Mutations in a minibinder against ribosomal protein uS8

The target was small ribosomal subunit protein uS8 from an unclassified member of the Parcubacteria group.

Target sequence: MSDPIAQALTAVLNSQAVRKPTAKVVYSKINYAVCKILEQYGFVDGVERAGKKDKKYLEVTLKYGADRLGVIHTVRRVSKPGKRVYAGYRELHWPQGVLIVVSTPDGIMAAHEAKKKKLGGELICSVS

Starting binder sequence: MKIEIEKQEEMGNFMAWVNLDGNSFLFFIDKEGDKYVAHLALESKGKYSKEEIKEIAEEVAKEFVEKYILQ

The two are predicted to dock like this:
């Protein structure tokens, strides 16, 4: 089954694992939004649209810590094409140090932001 | 209580789905030091105390270890 979001997350992980400066991610509005949340929370250093209009992609600038290891340690695809996962805002929890990305009626945002705004949605992924 | 453990091969991680008395839970399973811990990510009805959730998480971690570590 096709899962472009899982493919994007895997591309970021794999590029980080081999110490590339950037990851090439298939462009989509949702992939762009997810990567921008990662940038906002410090998991990547930049997200740029690139390529030709008929072959757009995202160039994600990877972030490495002082130990030269990548800053992303764990990625989870939560909601999947074969098993969608939704939560109301009261149902949302997040472990310490874990970013959960939620698609809400007001856009894609971190779970803690969604809960503050009393918004539920689809649990896209987690990154820590 | 029903615990379903999901392995994500490409990402190398585990999650656990729990159903108990019509309530659904999602836990993220992580290794912390020498042991495995389950952390709550979703609870469908929010009627369980922090202590009750901790007990569920401990059972999830126990079942994970029995099925995936000690097998």
């Amino acid at each position: 089954m096709s899962d472009p979001i899982a493919q994007a997350l895997t591309a970021v992980l794999n590029s980080q694992a081999v110490r590339k400066p950037t990851a090439k991610v298939v462009y989509s509005k949702i992939n762009y939004a997810v990567c921008k949340i990662l940038e906002q929370y410090g998991f990547v250093d930049g997200v740029e649209r690139a390529g030709k209009k008929d072959k757009k992609y995202l160039e994600v600038t990877l972030k490495y810590g002082a130990d030269r290891l990548g800053v992303i340690h764990t990625v989870r695809r939560v909601s999947k094409p074969g098993k969608r996962v939704y939560a109301g805002y009261r149902e949302l929890h997040w472990p310490q140090g874990v970013l959960i990305v939620v698609s809400t009626p007001d856009g894609i945002m971190a779970a803690h932001e969604a809960k503050k705004k009393k918004l539920g949605g689809e649990l896209i992924c987690s990154v820590s | 209580m029903k615990i379903e453990i999901e392995k994500q091969e490409e990402m190398g991680n585990f999650m656990a789905w729990v159903n108990l008395d019509g309530n659904s839970f999602l836990f993220f399973i992580d290794k912390e030091g020498d042991k495995y811990v389950a952390h709550l990510a979703l609870e469908s009805k929010g009627k369980y105390s922090k202590e009750e959730i901790k007990e569920i998480a401990e059972e999830v971690a126990k079942e994970f270890v029995e099925k995936y570590i000690l097998q």

All structures and outcomes here were predicted by computation, and none was measured.

1. The binder received two mutations, glutamine 8 to asparagine and lysine 45 to aspartate. Gln8, in the first strand, had lain against target Arg77 and hydrogen-bonded to its backbone; Lys45, in a loop, had no steady partner. Judged against the starting design, the pair conferred diminished predicted binding and was dropped. Asp45 found no partner either, and the shorter Asn8 only grazed Arg77, so the lost hydrogen bond may have mattered.

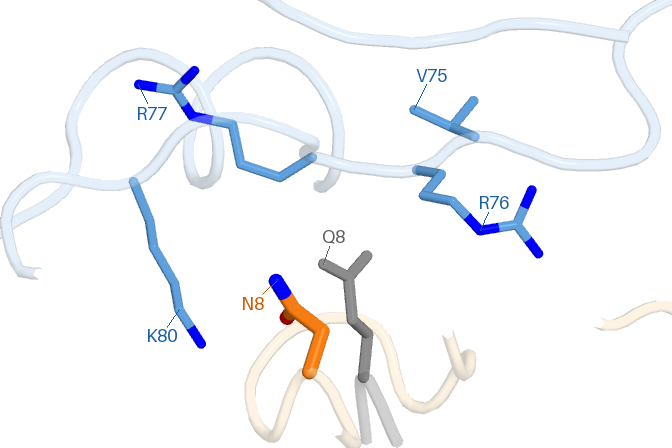
Glutamine 8 to asparagine near target Val75, Arg76, Arg77 and Lys80, with the old side chain gray, the new one orange and target residues blue. Here and below, any dashes link polar atoms that lie close in one sampled model; some don't hold up in repeat predictions, and the text doesn't count them.

2. This trial combined phenylalanine 28 to tyrosine, histidine 39 to tyrosine and alanine 41 to valine. Phe28, in the third strand, had touched target Arg76, Val78, Pro95, Val98, Ile100 and Ser126. In the fourth strand, His39 had met target Pro95, and Ala41 had paired backbones with target His93. Under these mutations, predicted binding was far worse, and they were discarded. No reliable complex emerged, leaving no contacts to explain the result.

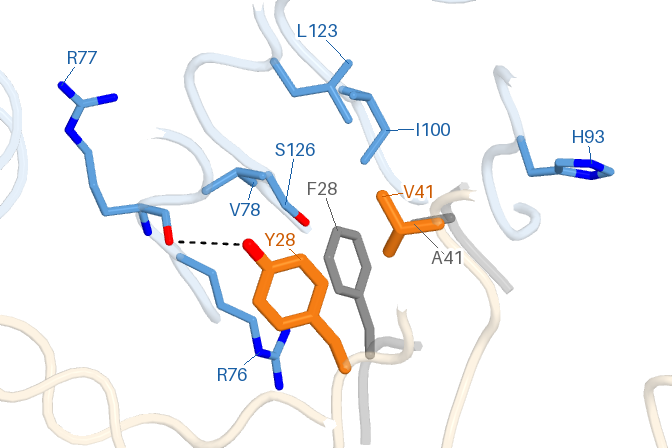
Phenylalanine 28 to tyrosine and alanine 41 to valine, with target Arg76, Val78, His93 and Ile100.

3. Phenylalanine 28 to leucine came with leucine 42 to isoleucine. Phe28 had covered the largely nonpolar patch around target Val78, and Leu42 had rested on target Ala87. In simulations of the complex, the variant was predicted to bind less favorably than the starting design, which remained the current lead. Ile42 added target Leu123, but Leu28 kept only target Arg76, suggesting that leucine could not cover the ring's footprint.

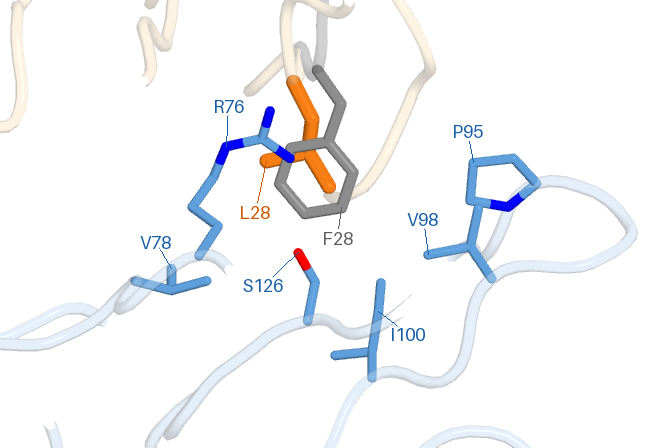
Phenylalanine 28 to leucine, with target Arg76, Val78, Pro95, Val98, Ile100 and Ser126.

4. The mutations were methionine 11 to phenylalanine, alanine 41 to valine and glutamate 43 to lysine. Met11, in a loop, had touched target Ala6, Leu9, Val75, Arg76 and Arg77; Ala41 and Glu43 had paired backbones with target His93 and Glu91, respectively. When all three were applied, predicted binding went up, and the variant became the current lead. Phe11 reached target Leu13, Val41 took over target Ile100 from Phe28, and Lys43 leaned on His93, with the backbone pairing intact. Fuller nonpolar packing and the removal of a negative charge near Glu91 could both have helped.

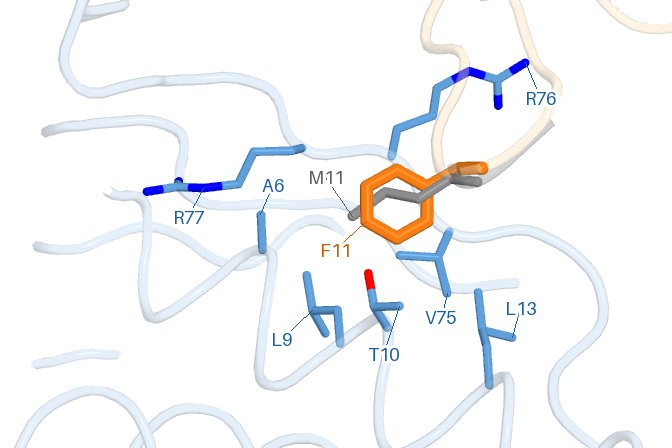
Methionine 11 to phenylalanine, with target Ala6, Leu9, Leu13 and Val75.

5. Phenylalanine 11 to asparagine was paired with valine 41 to proline. Phe11 had nestled among target Ala6, Leu9, Leu13 and Val75, while Val41 had touched target Ile100 and bonded to the His93 backbone. The variant was predicted to bind far worse and was rejected. It had no dependable placement on the target. Either mutation could have been responsible: asparagine is poorly suited to a greasy pocket, and proline lacks the amide hydrogen used in strand pairing.

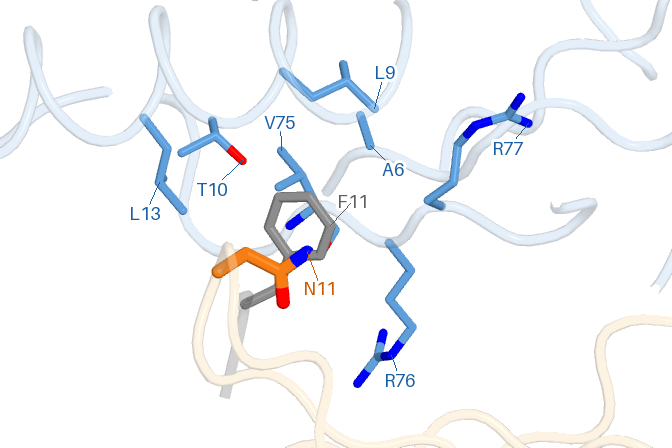
Phenylalanine 11 to asparagine, with target Ala6, Leu9, Leu13 and Val75.

6. Glutamine 8 to asparagine and lysine 45 to aspartate were tried on the new background. Gln8 had still bonded to the backbone of target Arg77, and Lys45 had brushed target Glu91. Judged against the current lead, the pair conferred improved predicted binding and was carried forward. Asn8 again made only glancing contact, but Asp45 now lay against target Arg90, a complementary charge. The contrast with trial 1 suggested that the intervening mutations had put this partner within reach.

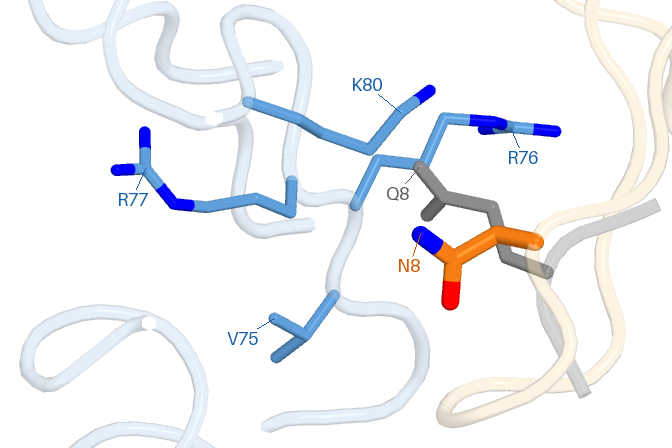
Glutamine 8 to asparagine, with target Val75, Arg76, Arg77 and Lys80.

7. Phenylalanine 11 to valine accompanied serine 44 to lysine. Phe11 had occupied the pocket by target Leu9 and Leu13, and Ser44, in a loop, had skimmed target Glu91. Under these mutations, predicted binding was far worse, and the current lead stood. Lys44 gained a salt bridge to Glu91 and a hydrogen bond to the target Tyr86 backbone, but Asp45 left target Arg90. Val11 scarcely met the pocket and was probably too short.

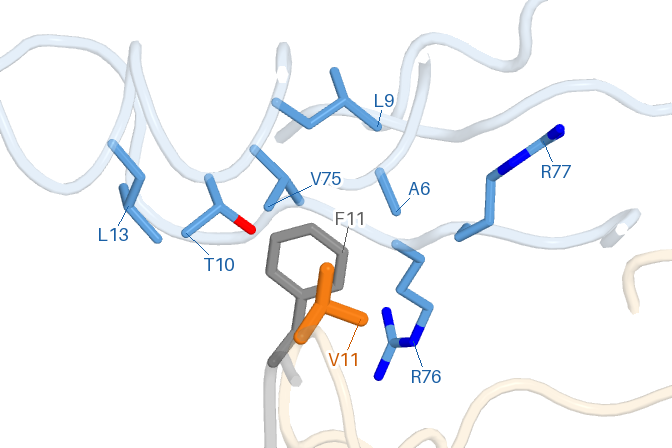
Phenylalanine 11 to valine, with target Ala6, Leu9, Leu13 and Val75.

8. This trial joined phenylalanine 28 to tryptophan with leucine 40 to methionine. Phe28 had touched target Arg76, Val78 and Ser126, and Leu40 target His93. In simulations, the variant was predicted to bind far less favorably than the current lead and was set aside. Met40 kept its partner, but Trp28 held only Arg76. Binder Asn13 and Ile29 lost hydrogen bonds to target Val75 and Arg76, respectively, as though the larger ring had pushed the surfaces out of alignment.

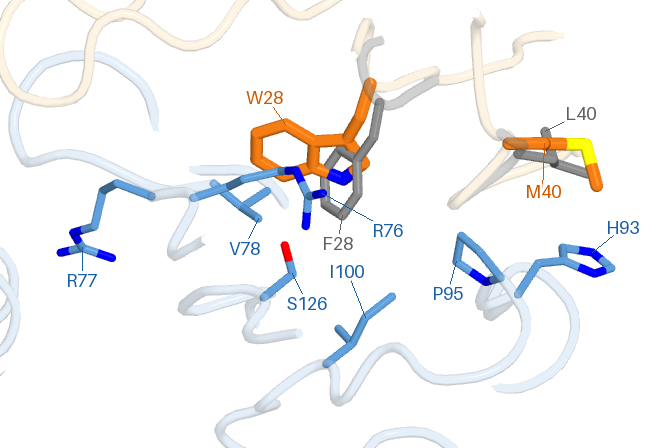
Phenylalanine 28 to tryptophan and leucine 40 to methionine, with target Arg76, Val78 and His93.

9. Methionine 15 to aspartate came with lysine 43 to proline. Met15, in the second strand, had lightly touched target Arg76, Arg77 and Val78; Lys43 had paired backbones with target Glu91 and leaned on His93. When both were applied, predicted binding went down sharply, and neither was kept. Asp15 formed a salt bridge with Arg76, but Pro43 lost the backbone bond, and Val41 and Asp45 slipped from target Ile100 and Arg90. Proline had probably loosened this edge of the interface.

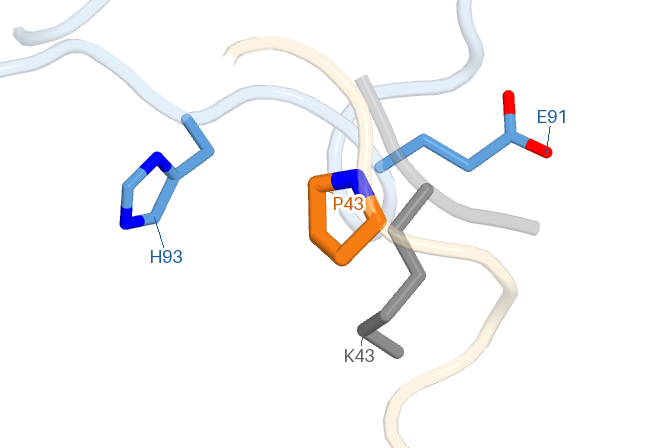
Lysine 43 to proline, with target Glu91 and His93.

10. The mutations were glutamate 10 to histidine and asparagine 13 to aspartate. Glu10, in a loop, had hydrogen-bonded to target Thr10; Asn13, in the second strand, had touched target Arg76 and bonded to the Val75 backbone. The variant was expected to bind far worse and was dropped. His10 kept the Thr10 bond and added target Ala6. Asp13 gained a salt bridge to Arg76 but lost the Val75 bond, plausibly because a carboxylate cannot donate hydrogen to a backbone carbonyl.

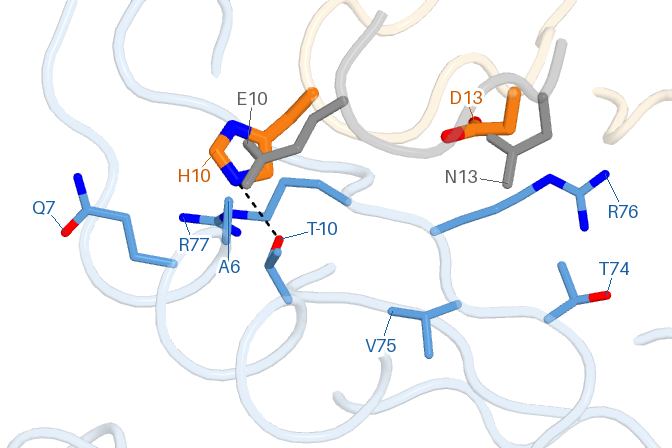
Asparagine 13 to aspartate and glutamate 10 to histidine, with target Ala6, Thr10, Val75 and Arg76.

11. Phenylalanine 11 to methionine was combined with asparagine 19 to glutamate. Phe11 had reached target Leu13 in its pocket, whereas Asn19 had no lasting target contact. Judged against the current lead, the pair conferred diminished predicted binding and was not retained. Met11 kept most of the pocket but missed Leu13. Since Glu19 also lacked a partner, loss of the ring was the likelier cause.

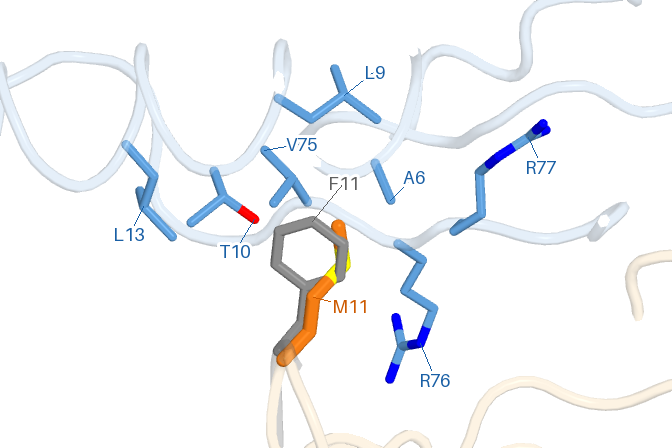
Phenylalanine 11 to methionine, with target Ala6, Leu9, Leu13 and Val75.

12. Phenylalanine 11 to histidine accompanied lysine 43 to arginine. Phe11 had touched target Ala6, Leu9, Leu13, Val75 and Arg77, and Lys43 target Glu91 and His93. Under these mutations, predicted binding was far worse, leaving the current lead unchanged. Arg43 reproduced the lysine's contacts. His11 hydrogen-bonded to target Thr10 but lost Ala6, Leu13 and Arg77, implying that a smaller, polar ring was a poor substitute.

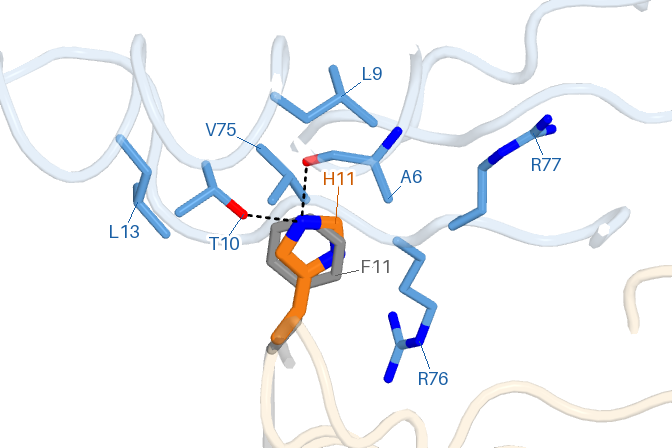
Phenylalanine 11 to histidine, with target Leu9, Thr10, Leu13 and Val75.

13. Tryptophan 17 to phenylalanine came with leucine 42 to lysine. Trp17, in the second strand, had lain against target Lys83 and Val85, and Leu42 against target Ala87. In simulations, the variant was predicted to bind more favorably than the current lead and replaced it. Phe17 preserved its partners. Lys42 kept Ala87, reached target Glu91 and hydrogen-bonded to the target Tyr86 backbone. A long nonpolar stem with a charged tip seemed to suit this mixed surface, although the mutations were not tested separately.

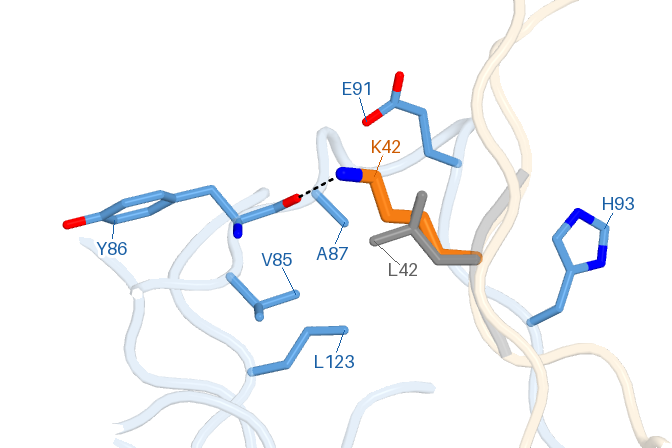
Leucine 42 to lysine, with target Tyr86, Ala87 and Glu91.

14. This trial paired asparagine 8 to histidine with phenylalanine 28 to alanine. In the current lead, Asn8 had bonded to the target Arg77 backbone, and Phe28 had touched target Arg76, Val78 and Ser126. When both were applied, predicted binding went down steeply, and the variant was rejected. His8 traded its bond for one to target Asp3, and Asn13 shifted its own from target Val75 to Arg77. Ala28 just grazed Arg76, probably leaving a gap.

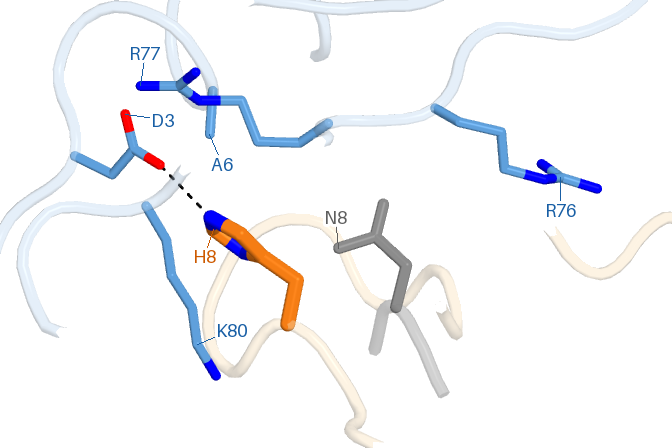
Asparagine 8 to histidine, with target Asp3, Arg77 and Lys80.

15. The mutations were leucine 26 to phenylalanine, phenylalanine 28 to asparagine and aspartate 45 to threonine. Leu26 had brushed target Val78, Val85 and Leu123, beside the patch under Phe28, and Asp45 had formed a salt bridge with target Arg90. The variant was predicted to bind far worse and was discarded. No trustworthy complex was obtained, so losses of the Phe28 ring and the Asp45 charge were only candidate explanations.

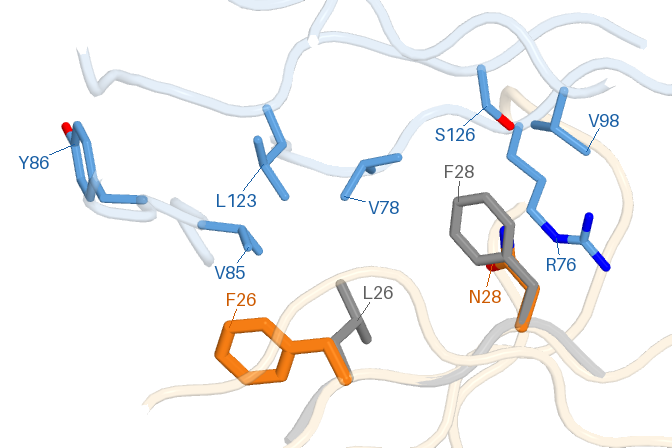
Phenylalanine 28 to asparagine and leucine 26 to phenylalanine, laid onto the earlier design's pose, with target Arg76, Val78, Val85 and Leu123.

16. Asparagine 8 to serine accompanied phenylalanine 28 to tyrosine. Asn8 had bonded to the target Arg77 backbone, and Phe28 had met target Arg76, Val78 and Ser126. Judged against the current lead, the pair conferred greatly diminished predicted binding and was dropped. Ser8 lost the bond, and Tyr28 exchanged Val78 and Ser126 for target Pro95. As with tryptophan, the hydrogen bonds from binder Asn13 and Ile29 disappeared, suggesting little room for an added hydroxyl.

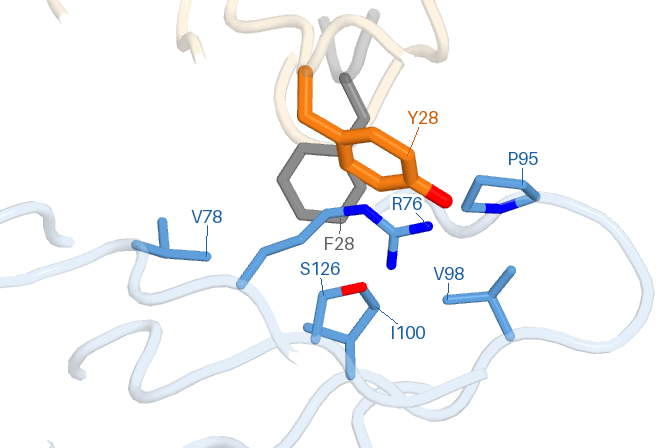
Phenylalanine 28 to tyrosine, with target Arg76, Val78, Pro95 and Ser126.

The best design came from trial 13 and carried Asn8, Phe11, Phe17, Val41, Lys42, Lys43 and Asp45. It had a confidently modelled interface and was predicted to bind far better than the starting design.

Final binder sequence: MKIEIEKNEEFGNFMAFVNLDGNSFLFFIDKEGDKYVAHLVKKSDGKYSKEEIKEIAEEVAKEFVEKYILQ

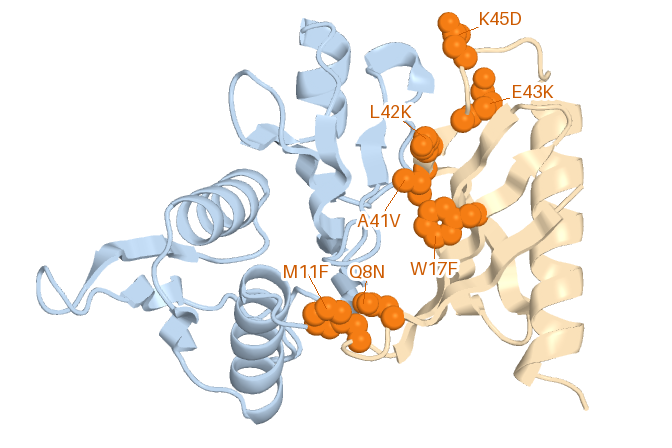
The whole final complex, with the target pale blue, the binder pale orange and side chains that differ from the start as orange spheres.

The predictions favored two phenylalanine anchors on the binder: position 11 among target Leu9, Leu13 and Val75, and position 28 against target Arg76, Val78 and Ser126. Every variant that replaced either ring fared worse, though always with other mutations present. They also favored a fourth strand paired with the backbone of target Glu91 and His93, with valine at binder position 41 for target Ile100, lysines at 42 and 43 near Glu91, and aspartate at 45 facing target Arg90. The favored design further used Asn8 and Asn13 to bond to the target backbone, Phe17 to cover target Lys83 and Val85, and Glu4, Glu6 and Asp30 to meet target Lys80, Lys83 and Arg76.

The predictions argued against proline at binder positions 41 and 43, smaller or polar residues at either anchor, and larger rings at 28. New salt bridges did not rescue variants that gave up an anchor or a hydrogen bond to the target backbone.